Editing a nanobody against a CBM-cenC domain-containing protein

The target is a CBM-cenC domain-containing protein from Bacteroidota.

Target sequence: MNNFECQQNYAVVCCITTEIVTNPYKTGINTSASVLKVTDNGTDAWDALVFDLGAAINLSTKNKLKIKIYSTKAVPLLAKLEGGSSGAKEVWGAITTANAWTEYTFDFSDQSAANHKKIVLFFNGGASDGTATDIYYIDDLKWE

Starting nanobody, numbered sequentially rather than by an antibody scheme: EVQLVESGGGLVQAGGSLRLSCVASGITLSDDFLAWYRQPPGNERDWVATIVNDDTFYADSVKGRFTVSRDNAKNTLYLQMNSLEPEDTATYYCWDQGHRIWGQGTLVTVSS

A model of the two together, with the target as the first chain:
Amino acid sequence: MNNFECQQNYAVVCCITTEIVTNPYKTGINTSASVLKVTDNGTDAWDALVFDLGAAINLSTKNKLKIKIYSTKAVPLLAKLEGGSSGAKEVWGAITTANAWTEYTFDFSDQSAANHKKIVLFFNGGASDGTATDIYYIDDLKWE
Amino acid sequence: EVQLVESGGGLVQAGGSLRLSCVASGITLSDDFLAWYRQPPGNERDWVATIVNDDTFYADSVKGRFTVSRDNAKNTLYLQMNSLEPEDTATYYCWDQGHRIWGQGTLVTVSS
Repeated sequence: MNNFECQQNYAVVCCITTEIVTNPYKTGINTSASVLKVTDNGTDAWDALVFDLGAAINLSTKNKLKIKIYSTKAVPLLAKLEGGSSGAKEVWGAITTANAWTEYTFDFSDQSAANHKKIVLFFNGGASDGTATDIYYIDDLKWE
Repeated sequence: EVQLVESGGGLVQAGGSLRLSCVASGITLSDDFLAWYRQPPGNERDWVATIVNDDTFYADSVKGRFTVSRDNAKNTLYLQMNSLEPEDTATYYCWDQGHRIWGQGTLVTVSS
């Protein structure tokens, strides 16, 4: 995929691919049989995984985004809500633990009235070297 | 003309400390996202620490030992590295995401 062409149209989305795969790391807090494999080609700092929910997220009581991630690298991670009545809300975090399934939390408790419809994840949004392919396994995306 | 220049690297014994600086010239460091990465010999570049406004994030391998900070008056990003281990040996790079530029790196060697 041409990253300059993706950048102009939907570049943030198009430079990430996903596939449901057999969980290669059935250990620790995630022994699930299947997980989402996210492949980031590393050509753009804003390559993103987008969950378009089509309807406003109810954040009135459950407003902490939770996600289990396995990565061989620690990297920055941005979680963003958008598509609502307010401007997008960004919450920076990081995948801090390499080589272990870990659950990460992003707090959107100030967004209960915003009616956002999309969850956006930016993996290693701080930098890429342009030559490496990064792979992240994710599971159990939920609100708590 | 537009560049980030790291300094403060060198040879240090395990348990020691170093403070790295990343000075921007020709631009003002971005307000949003500044980071330190490191590249161990023969390996890929690994994320170390990020500062976004007043929030800081660290890879678990350095958390509690390293501190990222910035001084806007000096247009400088810092990395304070304490309790250094041989596994911290790497070339350290600063990254300014807003300008999409890397520094040229400063070598840190930690001997046992």

All structures and effects on binding here are computed, so treat them as plausible estimates rather than measurements.

1. Together, F33Q, F57Y and R100S are predicted to leave the binder holding the target far less tightly. In the starting design, F33 in CDR1 rests against target P76 and W92, F57 in CDR2 covers target W92 and G93, and R100 in CDR3 only grazes target A45 and W46. The variant cannot be placed reliably, so its contacts are unknown. Making both phenylalanine positions more polar plausibly spoils the packing around target W92, but no single edit can be blamed. The starting design remains the incumbent.

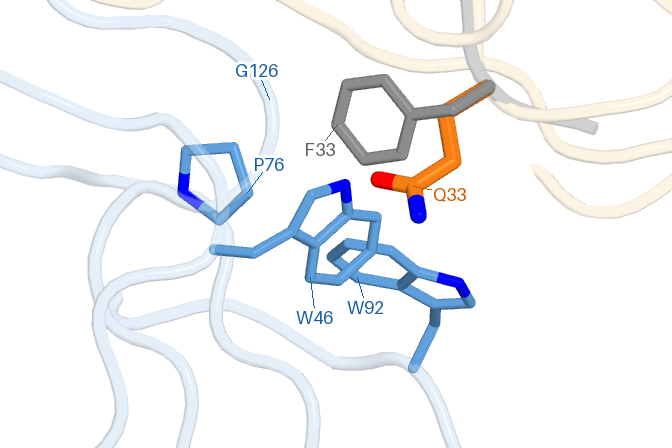
Binder edit F33Q, overlaid on the earlier design's pose, with the old side chain in gray, the new one in orange and target W46, P76, W92 and G126 in blue. The close-ups each come from a single predicted structure, whose polar contacts are dashed; the text counts only contacts that most of the models share.

2. Swapping in V52L is expected to make a much weaker binder. The valine, in CDR2, sits against target W92, and with leucine there is no dependable model of the complex. Both residues are hydrophobic, so the likely problem is shape: leucine reaches farther and branches at a different carbon, which the space beside the indole ring may not allow. V52 stays.

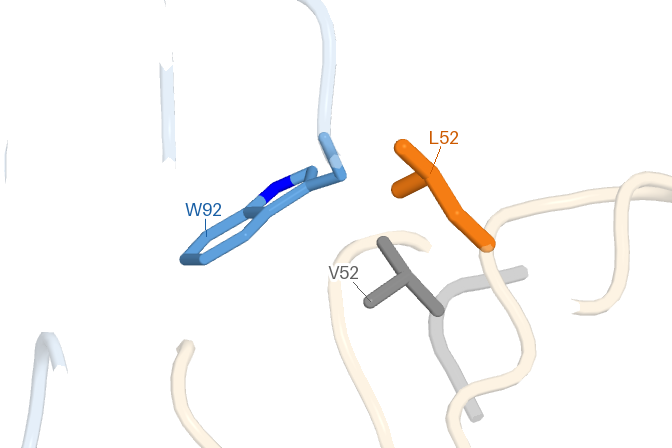
Binder edit V52L, shown with target W92.

3. For T50R, the computed consequence for complex formation is a large loss. Binder T50, in CDR2, makes only glancing contact with target P76, and the arginine variant finds no convincing binding arrangement. A light contact need not mean spare room, and a long, charged side chain probably fits poorly beside this nonpolar part of the target. The edit is dropped.

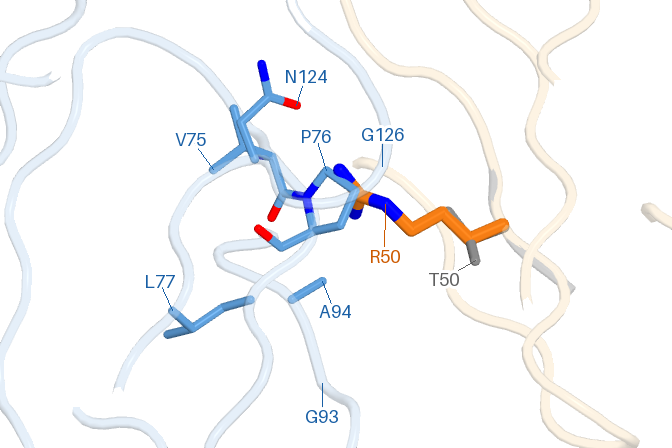
Binder edit T50R, overlaid on the earlier design's pose, with target V75, P76, L77, G93, A94, N124 and G126.

4. With Y58T included, the binder is predicted to outbind the incumbent. This CDR2 position just brushes target T96 whether it holds tyrosine or threonine. The difference appears next door, where binder F57 extends its packing to target A94. The benefit therefore seems indirect, with the smaller side chain perhaps letting its neighbor settle more fully against the target strand. Y58T is carried forward.

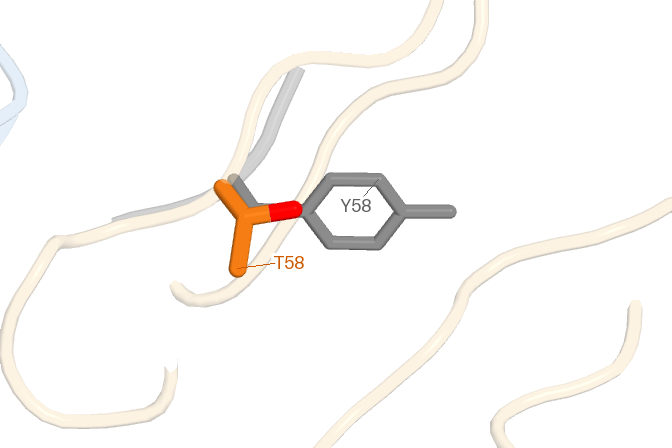
Binder edit Y58T, with no target residue near enough to be drawn.

5. Against the target, the F33M form is modelled to perform better than the incumbent. Methionine keeps the contacts that phenylalanine makes with target P76 and W92. Around it, binder D32 gains a hydrogen bond to target W92, and binder framework residue Y37 now meets target P76. A flexible, unbranched side chain may fill this hydrophobic spot while letting nearby residues approach more closely than a rigid ring does. The new incumbent carries F33M and Y58T.

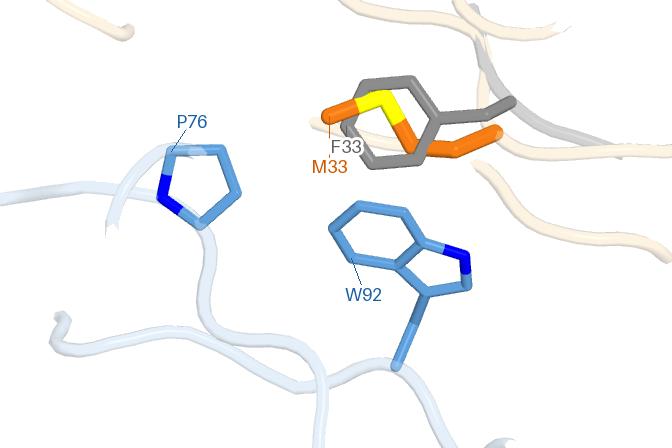
Binder edit F33M, shown with target P76 and W92.

6. Carrying M33I, the binder is severely impaired in predicted binding. Isoleucine still lies against target W92 but no longer against P76. The hydrogen bond from binder D32 to target W92 also goes, as does the contact between binder W47 and target T96. Hydrophobicity alone is apparently not enough here, and the shorter, beta-branched isoleucine probably cannot span both target rings. M33 stays.

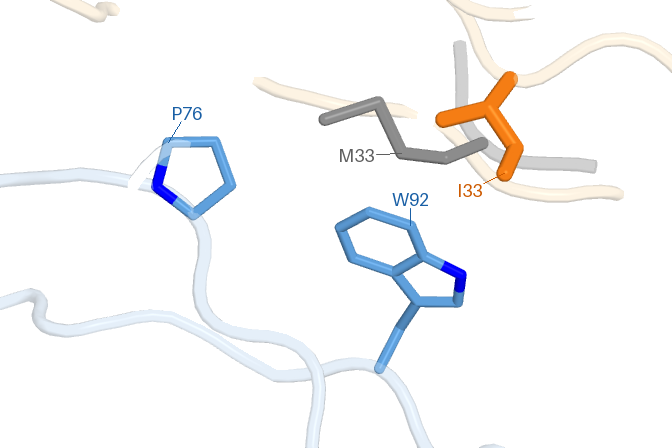
Binder edit M33I, shown with target P76 and W92.

7. F57R, by the prediction, leaves the binder gripping the target much less tightly. The incumbent's phenylalanine lies across target W92, G93 and A94, whereas the arginine variant yields no trustworthy complex. That stretch of strand offers an indole, a glycine and a methyl group, which should suit a flat nonpolar ring and give a positive charge little to pair with. The incumbent is unchanged.

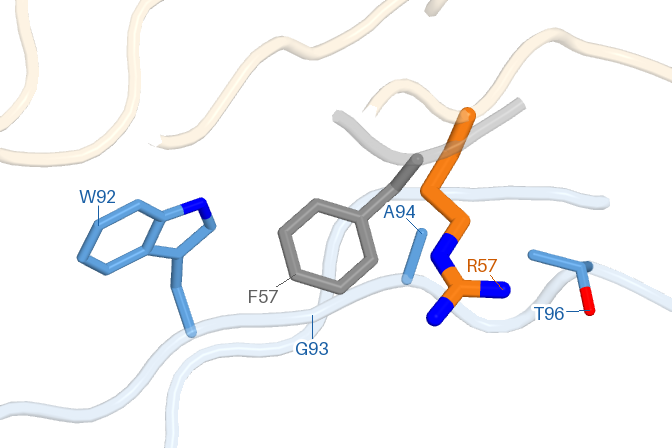
Binder edit F57R, shown with target W92, G93, A94 and T96.

8. Swapping in M33F, L34V and T58Y gives what is computed to be a far weaker binder. This amounts to the starting sequence plus L34V. Binder F33 still contacts target P76 and W92, and Y58 still skims target T96, but the surrounding gains vanish: binder D32 loses its hydrogen bond to target W92, Y37 leaves target P76, and F57 leaves target A94. Undoing two favorable edits could well account for the drop. Binder position 34, in CDR1, has no consistent target contact in either form, and its own effect cannot be separated out. None of these edits is kept.

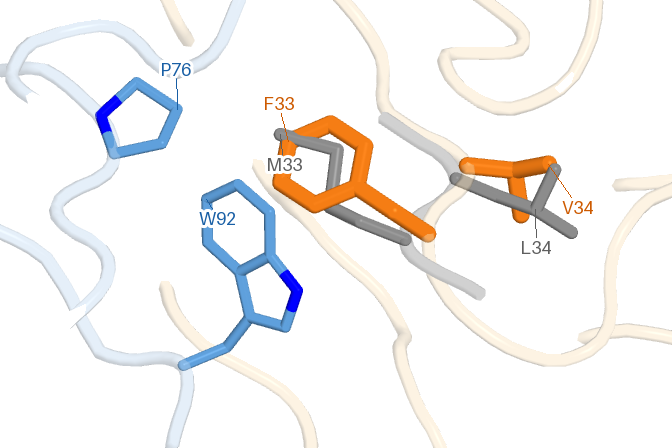
Binder edits M33F and L34V, shown with target P76 and W92.

9. For D55E, T58S and Q97E together, the predicted effect on complex formation is a gain. In CDR3, the incumbent's Q97 leans on target W46 and W92. Glutamate keeps target W92, trades W46 for G125 and adds a hydrogen bond to the backbone of target G126. In CDR2, position 55 stays without a lasting target contact, and position 58 keeps its faint touch on target T96. A carboxylate is a good acceptor for a backbone NH, which makes Q97E a tempting explanation, but this variant does not isolate it. All three edits join F33M in the new incumbent.

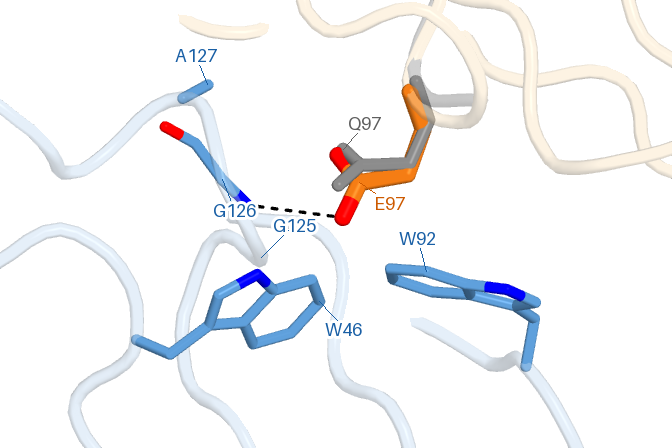
Binder edit Q97E, shown with target W46, W92, G125, G126 and A127.

10. As long as F57D is present, the binder is expected to fall far short of the incumbent. The edit removes the ring that covers target W92, G93 and A94, and the variant has no well-defined placement on the target. Since both a positive and a negative residue fare badly here, the likely requirement is a broad nonpolar surface, which neither supplies. F57 is retained.

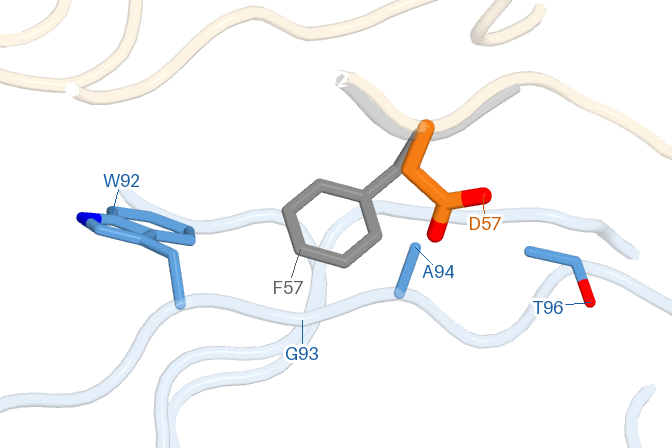
Binder edit F57D, overlaid on the earlier design's pose, with target W92, G93, A94 and T96.

11. The form with D32F, F57L and E97D is predicted to perform far worse against the target than the incumbent. In CDR1, F32 gives up aspartate's hydrogen bond to target W92 and finds no stable contact in return. Binder L57 keeps target G93 and A94 but loses W92. Binder D97 retains target W92 and the hydrogen bond to the G126 backbone, while exchanging target G125 for W46. Thinner coverage of target W92 is a reasonable reading, though the loss cannot be divided among the edits. The incumbent stands.

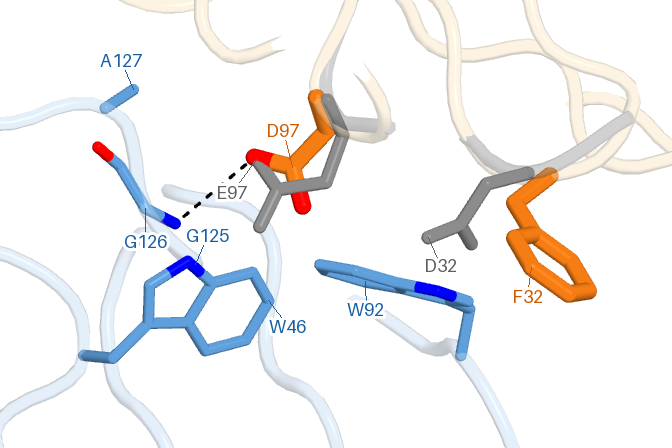
Binder edits E97D and D32F, shown with target W46, W92, G125, G126 and A127.

12. Carrying A59G, the binder is essentially unchanged in modelled binding. Alanine and glycine at this CDR2 position both make only marginal contact with target A74 and T96. Neighboring binder D60 stops packing against target T96, with no evident cost, which suggests that neither this packing nor the alanine methyl is decisive. With nothing gained, A59 stays.

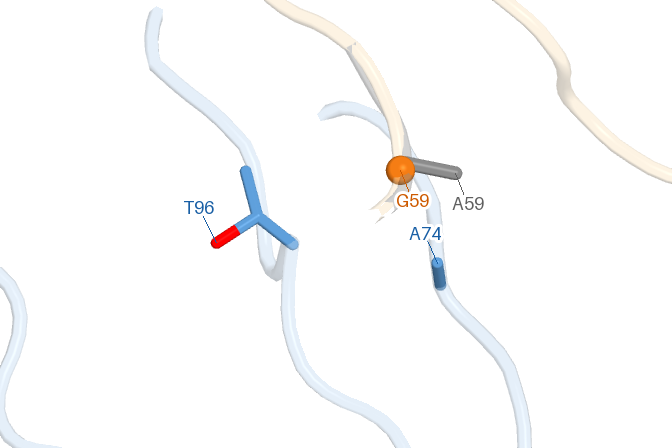
Binder edit A59G, shown with target A74 and T96.

13. R100K is predicted to leave the binder holding the target about as tightly as before. In the incumbent, this CDR3 arginine rests on target G126, which lysine only just reaches. Either that contact contributes little or another long, positive side chain is an adequate stand-in. The incumbent keeps R100.

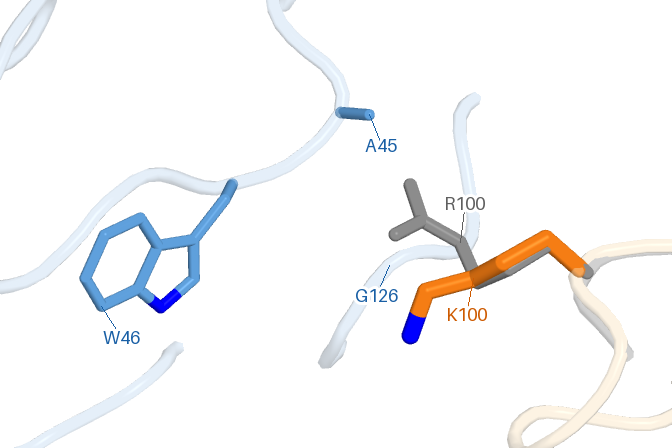
Binder edit R100K, shown with target A45, W46 and G126.

14. Swapping in S58D is expected to give a roughly equally good binder. Aspartate, like serine, only brushes target T96. This fits the idea that binder position 58 benefits from being smaller than tyrosine, with the exact polar group, even a charged one, mattering little. S58 stays.

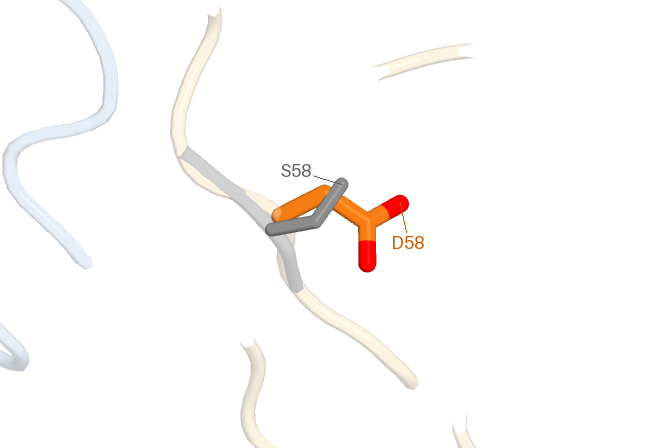
Binder edit S58D, with no target residue close enough to appear.

15. For T50S, the computed result is no real difference in complex formation. Removing the methyl group ends this residue's slight contact with target P76, apparently without penalty. Set beside T50R, this suggests a position that adds little itself and can shrink, but cannot take a large charged group. T50 is retained.

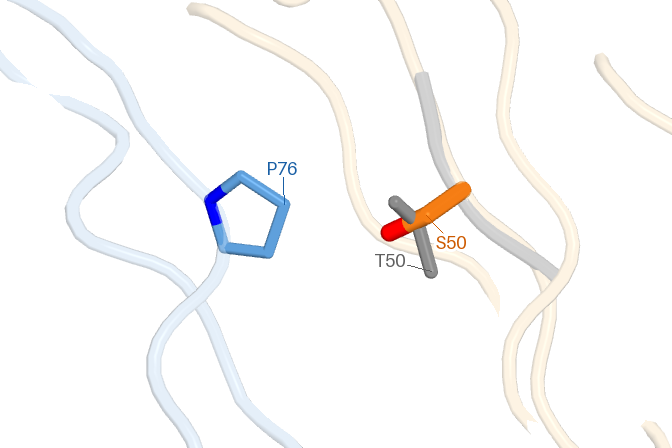
Binder edit T50S, shown with target P76.

16. With W95T included, the binder is predicted to underperform the incumbent by a wide margin. The CDR3 tryptophan lies against target G126 and A127, in a helical segment, whereas threonine makes no persistent target contact. Binder E97 also loses its packing with target W92 and G125 and its hydrogen bond to the G126 backbone. The large ring thus appears both to cover the target and to hold the nearby loop in position. W95 stays.

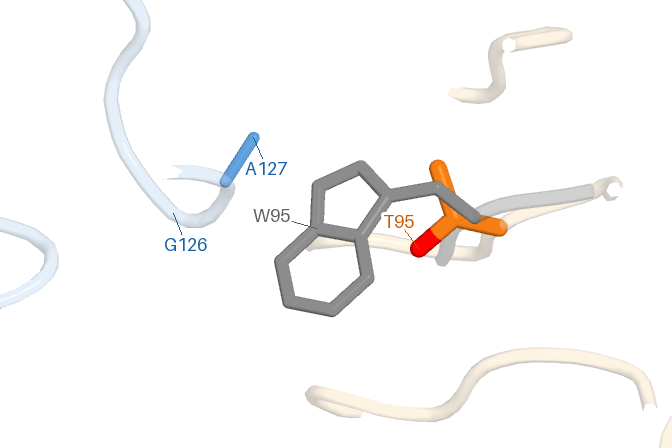
Binder edit W95T, shown with target G126 and A127.

The best design overall is variant 9, which differs from the start by F33M, D55E, Y58S and Q97E. It is predicted to bind far better than the starting nanobody, and its interface is modelled with confidence.

Final sequence: EVQLVESGGGLVQAGGSLRLSCVASGITLSDDMLAWYRQPPGNERDWVATIVNDETFSADSVKGRFTVSRDNAKNTLYLQMNSLEPEDTATYYCWDEGHRIWGQGTLVTVSS

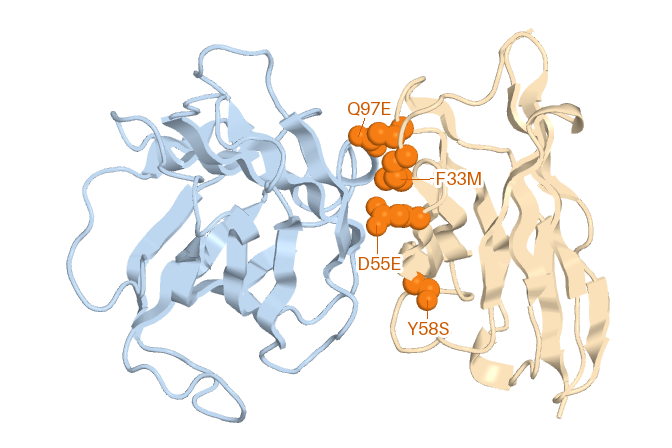
The whole final complex, with the target in pale blue, the binder in pale orange and the side chains that differ from the start as orange spheres.

The predictions favor a binder that surrounds target W92 and P76 with closely fitted nonpolar side chains. On the binder, that means flexible methionine at 33, compact valine at 52 and phenylalanine at 57, with D32 supplying a hydrogen bond to target W92. Along target G125 to A127, they favor the broad ring of binder W95. Binder E97 adds a hydrogen bond to the target backbone there, although its benefit is seen only alongside other edits.

The binder's framework also contributes in the models: Y37 hydrogen bonds to target N124, E44 forms a salt bridge with target K73, W47 covers target A74 to P76, D60 hydrogen bonds to target T96 and T97, and W102 meets target A127. These positions are never edited, so their preferences are untested.

At the binder's margins, the predictions favor a small residue at 58 and tolerate serine at 50, glycine at 59 and lysine at 100. They argue against charge at 57, arginine at 50 and shrinking W95 to threonine. They also disfavor isoleucine at 33 and leucine at 52, so beside target W92, even a conservative hydrophobic swap needs the appropriate shape.